Researcher: The target is a DUF4393 domain-containing protein from the Terrabacteria group.

Target sequence: MENKDKIYEMEINSGGIGGKLRIQNSNNRVLAKIGDVLLDKLNYYRWNNAVNFFDKYEQKKAKRSLIGKETPLPPKFLFEILGNAFMEEEDDVQDLWANLLSNWQFAENRTDIAMVFIEILKNLSKNEIRILSAIHRSSDGNQIRNDKNSYVDGNVVREYLSLSKEEYELAMLNLFRLYCCEGFHQETSAMYFGDIPIQANGGIEKFRITALGYKLLDMIFEKD

Starting minibinder: SFGQYMFIGDLAFDYAFAKSKEEQRIIANLMDDALNKAKDDTKDPEIKALDKEAIKLINKVINEDLDDDEAKETVYLALKIVFKTMRTIRNQ

This is the structural model for those sequences.
């Protein structure tokens, strides 16, 4: 036994992240009362967002005529999606979570791939989302998705979104870290030294969407 | 009240992420107690009916020998009813 005055705590997931239920608290009545009031307001805000999220999700199912066709989801991953969605106050970002839930629930192949998308979406900031959205809209002509010899021009994306050089760099490096994007590699144009290809990985100025990135776009944006 | 259902909703998440079956048992019994209190407190017949549906699901979790996935799915179904109840209260 390592703790002599242990406070019993049950972990409570506050919006899918986690929390603590404290059985005993401080004897400071003023701090306890202020904490209670603030916690109540934050909890109301979160659950109000939760109701809004479920309205979005039901609307997406209705638009696709999927009401009543739900299949069970792995509960652990389901509650991860719900928890993250409930904490999201930006309507556009909450919409991405609703898309993820609906697209995953009705996907033909629903292996453990959903946890990968949950982790990616949790780690996206506003600028990454703007970049991905711009790529998704511009790829309606399938130039990026269907042509391995194409690249996305980073300067065009940065200018289109009015991002500073630093904002663009940080967002793209995060997309690289998450393996949604990678430096452009044209297999047919690679130079070889013997049988070893000599090519520089493209930087954030010339990149392509990975297979994982394409699947992410299909999962987090609305289907027609 | 809306706050009662927020507490119940928080317990549903605690159930899903609990580290042991003992914690899950404690949480499920807390959910049952809170739902019955909310059911007894409300005068709205629609909300009372929703509470009875949620209680039925939580009693299934408590009394039947469900595996972990079945239990959590049943808690999720109860949570969906709680959201419906919250929406109903908010619209009043």
């Amino acid at each position: 036994m390592e703790n002599k005055d242990k406070i019993y705590e049950m972990e409570i997931n506050s919006g899918g992240i986690g929390g603590k239920l404290r059985i005993q608290n401080s004897n400071n009545r003023v701090l306890a009362k202020i904490g209670d009031v603030l916690l109540d307001k934050l909890n109301y805000y979160r659950w109000n967002n939760a109701v809004n999220f479920f309205d979005k999700y039901e609307q997406k199912k209705a638009k696709r005529s999927l009401i009543g066709k739900e299949t069970p989801l792995p509960p652990k991953f389901l509650f991860e999606i719900l928890g993250n969605a409930f904490m999201e106050e930006e309507d556009d970002v909450q919409d991405l979570w609703a898309n993820l839930l609906s697209n995953w629930q009705f996907a033909e192949n629903r292996t453990d791939i959903a946890m990968v998308f949950i982790e990616i979406l949790k780690n996206l900031s506003k600028n990454e989302i703007r970049i991905l959205s711009a790529i998704h809209r511009s790829s309606d002509g399938n130039q990026i998705r269907n042509d391995k010899n194409s690249y996305v021009d980073g300067n065009v994306v940065r200018e289109y979104l009015s991002l500073s050089k630093e904002e663009y760099e940080l967002a793209m490096l995060n997309l690289f870290r998450l393996y949604c994007c990678e430096g452009f590699h044209q297999e047919t144009s690679a130079m070889y030294f013997g049988d070893i290809p000599i090519q520089a990985n493209g930087g954030i100025e010339k990149f392509r969407i990975t297979a994982l990135g394409y699947k992410l776009l299909d999962m987090i944006f609305e289907k027609d | 009240s809306f706050g009662q259902y927020m507490f119940i909703g928080d317990l549903a998440f605690d159930y899903a992420f609990a580290k042991s079956k003992e914690e899950q048992r404690i949480i499920a019994n807390l959910m049952d107690d809170a739902l019955n209190k909310a059911k007894d407190d409300t005068k709205d017949p629609e909300i009372k009916a929703l509470d009875k549906e949620a209680i039925k699901l939580i009693n299934k979790v408590i009394n039947e020998d469900l595996d972990d996935d079945e239990a959590k799915e049943t808690v999720y179904l109860a949570l969906k009813i709680v959201f419906k109840t919250m929406r109903t209260i908010r619209n009043q």

Modeller: All structures and outcomes here are computed predictions, unverified by measurement.

Researcher: Would D10->F leave the binder binding any differently from the starting design?

Modeller: Yes, far more weakly, by prediction. In the binder's first helix, D10 forms a salt bridge with target R46 and hydrogen-bonds to target W47. Phenylalanine can do neither, and its bulky ring may fit poorly here. The variant has no reliable pose, so the cause is uncertain. The start remains the working design.

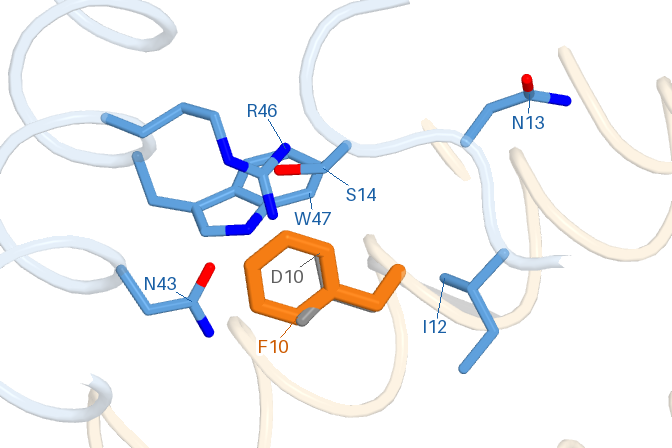
D10->F laid onto the earlier pose, with the old side chain gray, the new one orange and target residues, including N43, R46 and W47, blue. These views use one predicted model apiece and draw its polar contacts as dashes; the text follows the consensus of the predictions, so the two can differ.

Researcher: Is the M6->A design worse at binding than the working design?

Modeller: No, they're predicted to be comparable. M6, also in helix 1, rests against target N43, Y44 and W47, while alanine reaches only W47. The extra reach seems dispensable, though new contacts elsewhere may compensate. M6 stays.

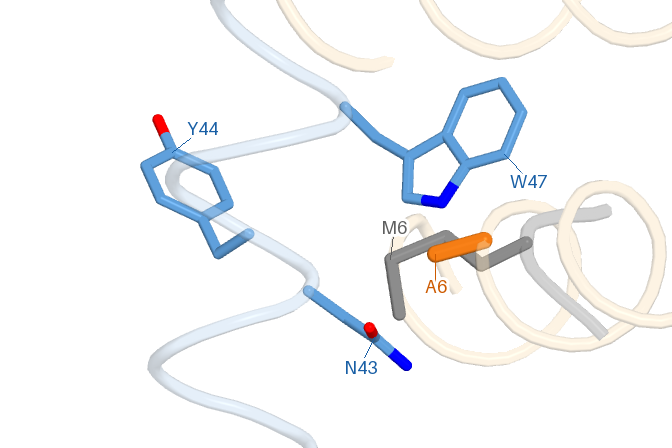
M6->A with target N43, Y44 and W47.

Researcher: Would D69->N hurt the binder's grip on the target?

Modeller: No, binding is expected to hold steady. D69 in helix 4 lies against target P75, which asparagine only grazes in a shifted pose. The aspartate has no salt bridge to the target, which may be why its charge matters little. D69 is retained.

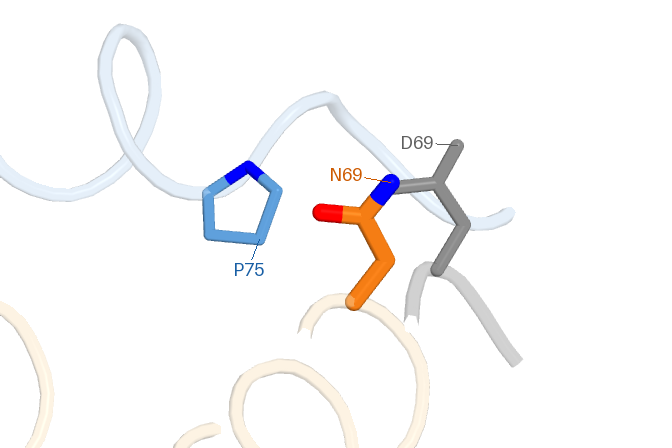
D69->N with target P75.

Researcher: Would F83->L make the binder better?

Modeller: Probably, yes, and the predicted gain is large. F83 in helix 4 contacts target W47, F54 and F86. Leucine keeps W47 and F54, gives up F86, and adds target A50 and V51. A smaller, branched side chain may fit this hydrophobic surface better than a rigid ring. The working design now carries L83.

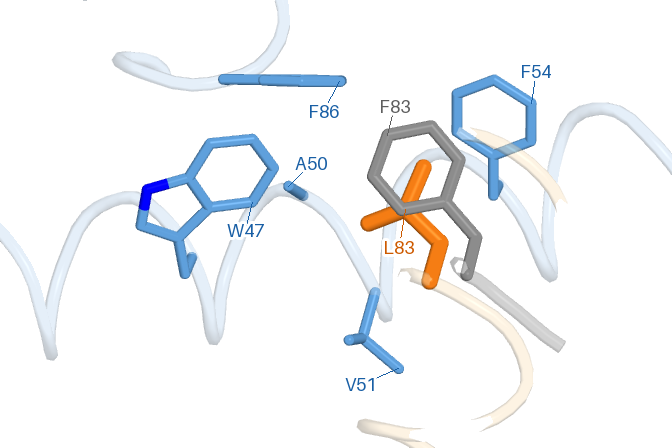
F83->L with target W47, A50, V51, F54 and F86.

Researcher: What consequence does F7->A have for binding?

Modeller: Essentially none is predicted. Neither residue at this helix 1 position holds a lasting contact with the target, so removing the ring presumably costs little. The mutation is set aside.

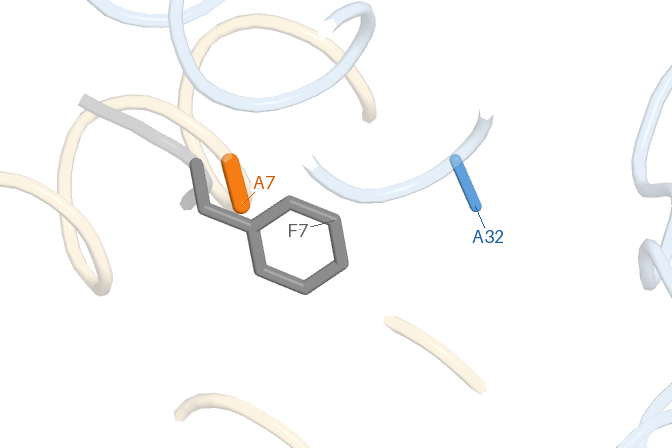
F7->A with target A32.

Researcher: Quick check on E73->Y: gain, loss, or wash?

Modeller: A predicted gain. E73 in helix 4 only brushes target P75 and L78. With tyrosine, the pose shifts and the ring settles against target P72 and L78. Proline and leucine offer nonpolar surfaces, which plausibly suit an aromatic ring better than a carboxylate. Y73 joins L83 in the working design.

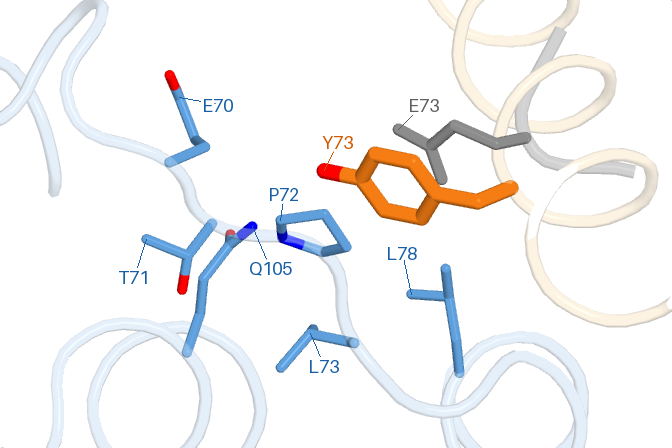
E73->Y with target residues including P72, L78 and Q105.

Researcher: With Y73 present, would F7->A leave binding any different?

Modeller: No, modelled binding is essentially the same. F7 still has no stable partner on the target, and alanine merely skims target I34 as the pose moves. F7 stays.

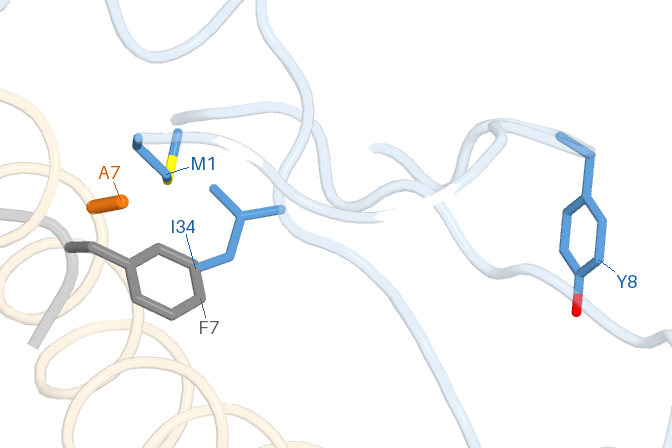
F7->A with target M1, Y8 and I34.

Researcher: Is the D10->T design worse at binding than the working design?

Modeller: No, the predictions are comparable. Here D10 hydrogen-bonds to target N43 and W47 and pairs with target R46. Threonine loses those bonds and lightly touches target S14 and W47 in an altered pose. The charge thus seems optional, suggesting that phenylalanine's problem is its hydrophobic bulk, although the surrounding designs differ. D10 remains.

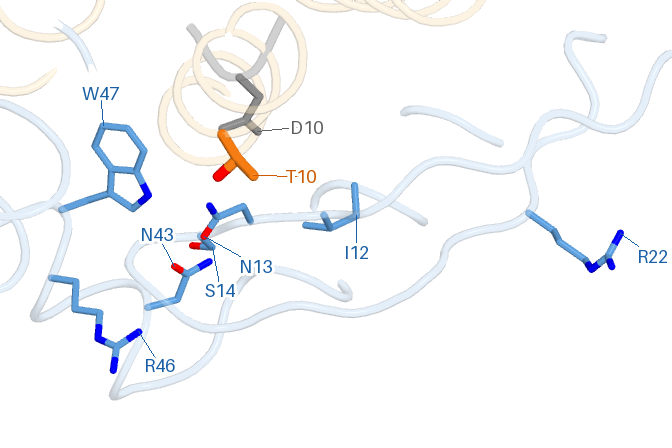
D10->T with target residues including S14, N43, R46 and W47.

Researcher: Would K72->A hurt the binder's grip?

Modeller: No, predicted binding holds steady. Lysine and alanine at this helix 4 position both sit against target P75, so the long chain and its charge appear unnecessary for that contact. K72 is kept.

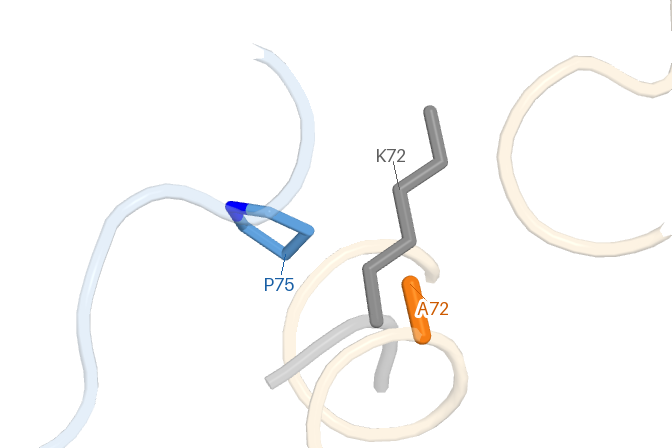
K72->A with target P75.

Researcher: Would K80->M make the binder better?

Modeller: Probably, yes; computed binding improves. K80 in helix 4 leans on target F54, but its positive charge lies near target K61. Methionine keeps F54 and also reaches target L82. Relief of charge repulsion and added hydrophobic contact could both contribute. The pose also shifts, bringing binder F2 onto target V51, binder L83 onto target F86, and binder R87 onto target F54. M80 enters the working design.

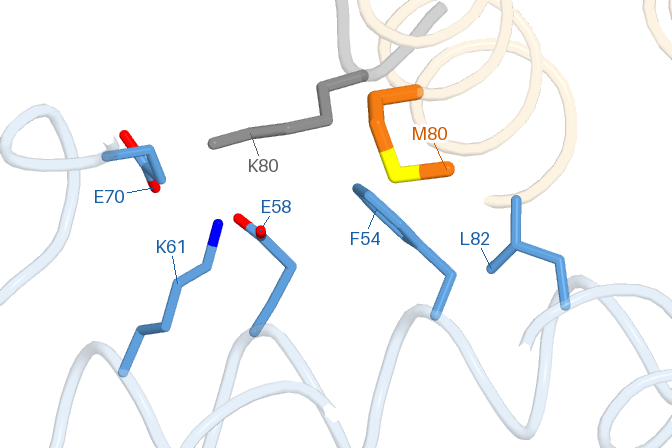
K80->M with target residues including F54, K61 and L82.

Researcher: What does Y76->F do to binding?

Modeller: Binding is predicted to be about unchanged. Either ring at this helix 4 position nestles against target L78, F79 and L82, suggesting that the hydroxyl adds little. Y76 stays.

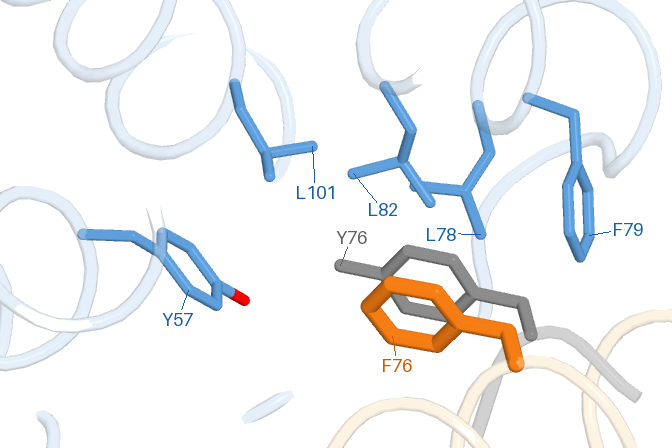
Y76->F with target residues including L78, F79 and L82.

Researcher: And R87->S: gain, loss, or wash?

Modeller: A wash, as modelled. R87 in helix 4 lies along target V51 and F54 and forms a salt bridge with target D55. Serine offers only a hydrogen bond to D55. However, binder R90 takes up a salt bridge with D55 and binder M86 meets target V51, which may offset the loss. R87 is retained.

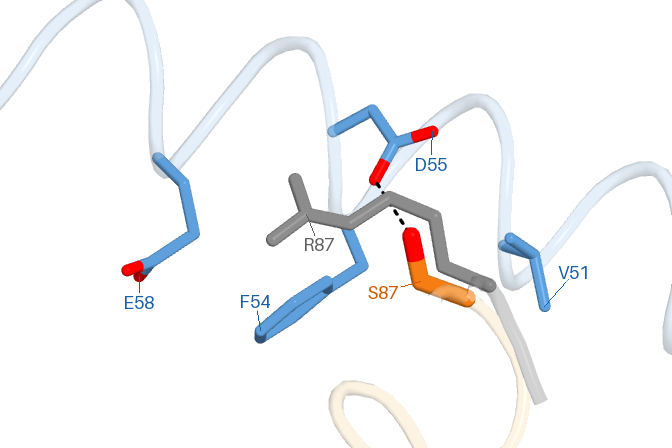
R87->S with target V51, F54, D55 and E58.

Researcher: Would F7->V leave the binder binding any differently from the working design?

Modeller: No, essentially no differently in the prediction. F7 now contacts target I34 and L38, whereas valine finds no consistent partner and the pose changes. Even when the ring reaches the target, it seems to contribute little. The mutation is not carried forward.

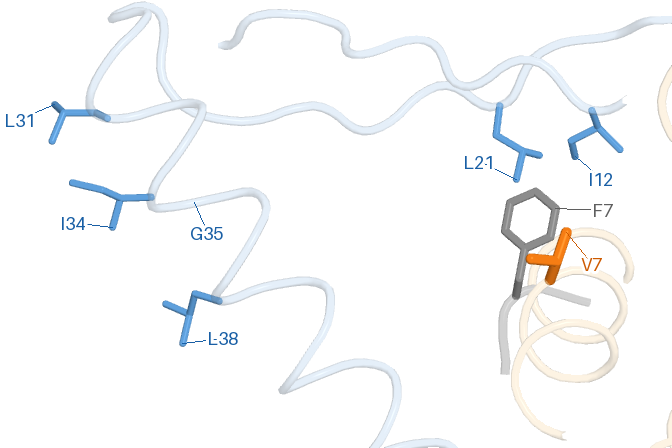
F7->V with target residues including I34, G35 and L38.

Researcher: With M80 present, is the D10->T design worse at binding?

Modeller: No, they're again predicted to be comparable. The hydrogen bonds from D10 to target N43 and W47 disappear, and threonine meets target V37 as the binder repositions. This supports the idea that a small side chain is tolerated here. D10 stays.

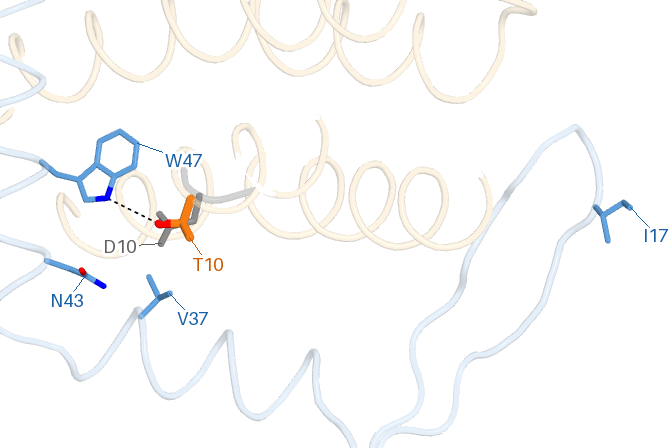
D10->T with target I17, V37, N43 and W47.

Researcher: Would D14->E hurt the binder's grip on the target?

Modeller: No, binding is expected to stay level. Glutamate extends the same charge a little farther from helix 1, but neither residue engages the target steadily. D14 remains.

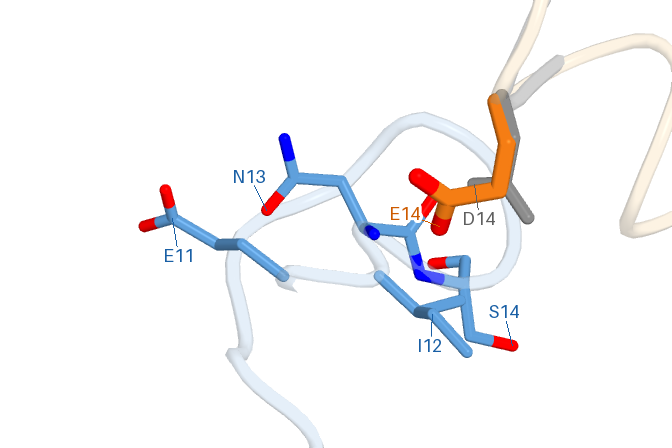
D14->E with target E11, I12, N13 and S14.

Researcher: Which design ranks best overall?

Modeller: The one carrying E73->Y + K80->M + F83->L. It is predicted to bind far better than the start, with a confidently modelled interface.

Its sequence: SFGQYMFIGDLAFDYAFAKSKEEQRIIANLMDDALNKAKDDTKDPEIKALDKEAIKLINKVINEDLDDDEAKYTVYLALMIVLKTMRTIRNQ

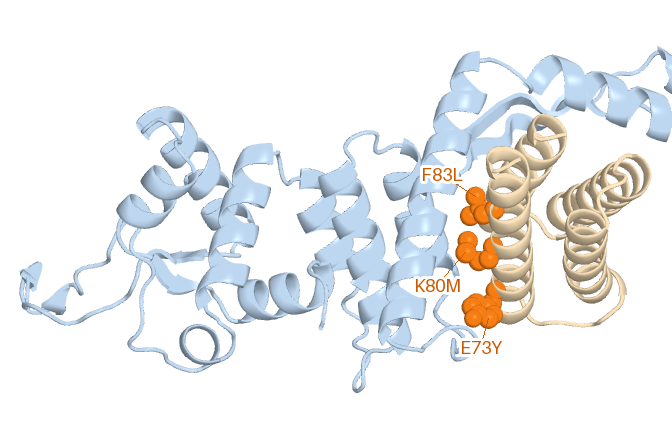
The whole complex, with the target pale blue, the binder pale orange and the side chains of E73->Y + K80->M + F83->L as orange spheres.

Researcher: What does this target want from a binder?

Modeller: The predictions favor well-fitted hydrophobic side chains along binder helix 4: an aromatic ring at 73 against target P72 and L78, an uncharged, flexible chain at 80 against target F54 and L82, and leucine over phenylalanine at 83 beside target W47 and A50. Either tyrosine or phenylalanine serves at 76.

In helix 1, binder F2, M6 and F13 gather around target W47, and F13 extends to target F79 and F86. Back in helix 4, binder R90 hydrogen-bonds to target N48 and N52. F2, F13 and R90 are never varied, so their importance is inferred from contacts alone.

Binder positions 6, 7, 14, 69, 72 and 87 tolerate the individual mutations tried, and position 10 accepts aspartate or threonine. The predictions argue against a bulky ring at 10, a carboxylate at 73, and a positive charge at 80 near target K61.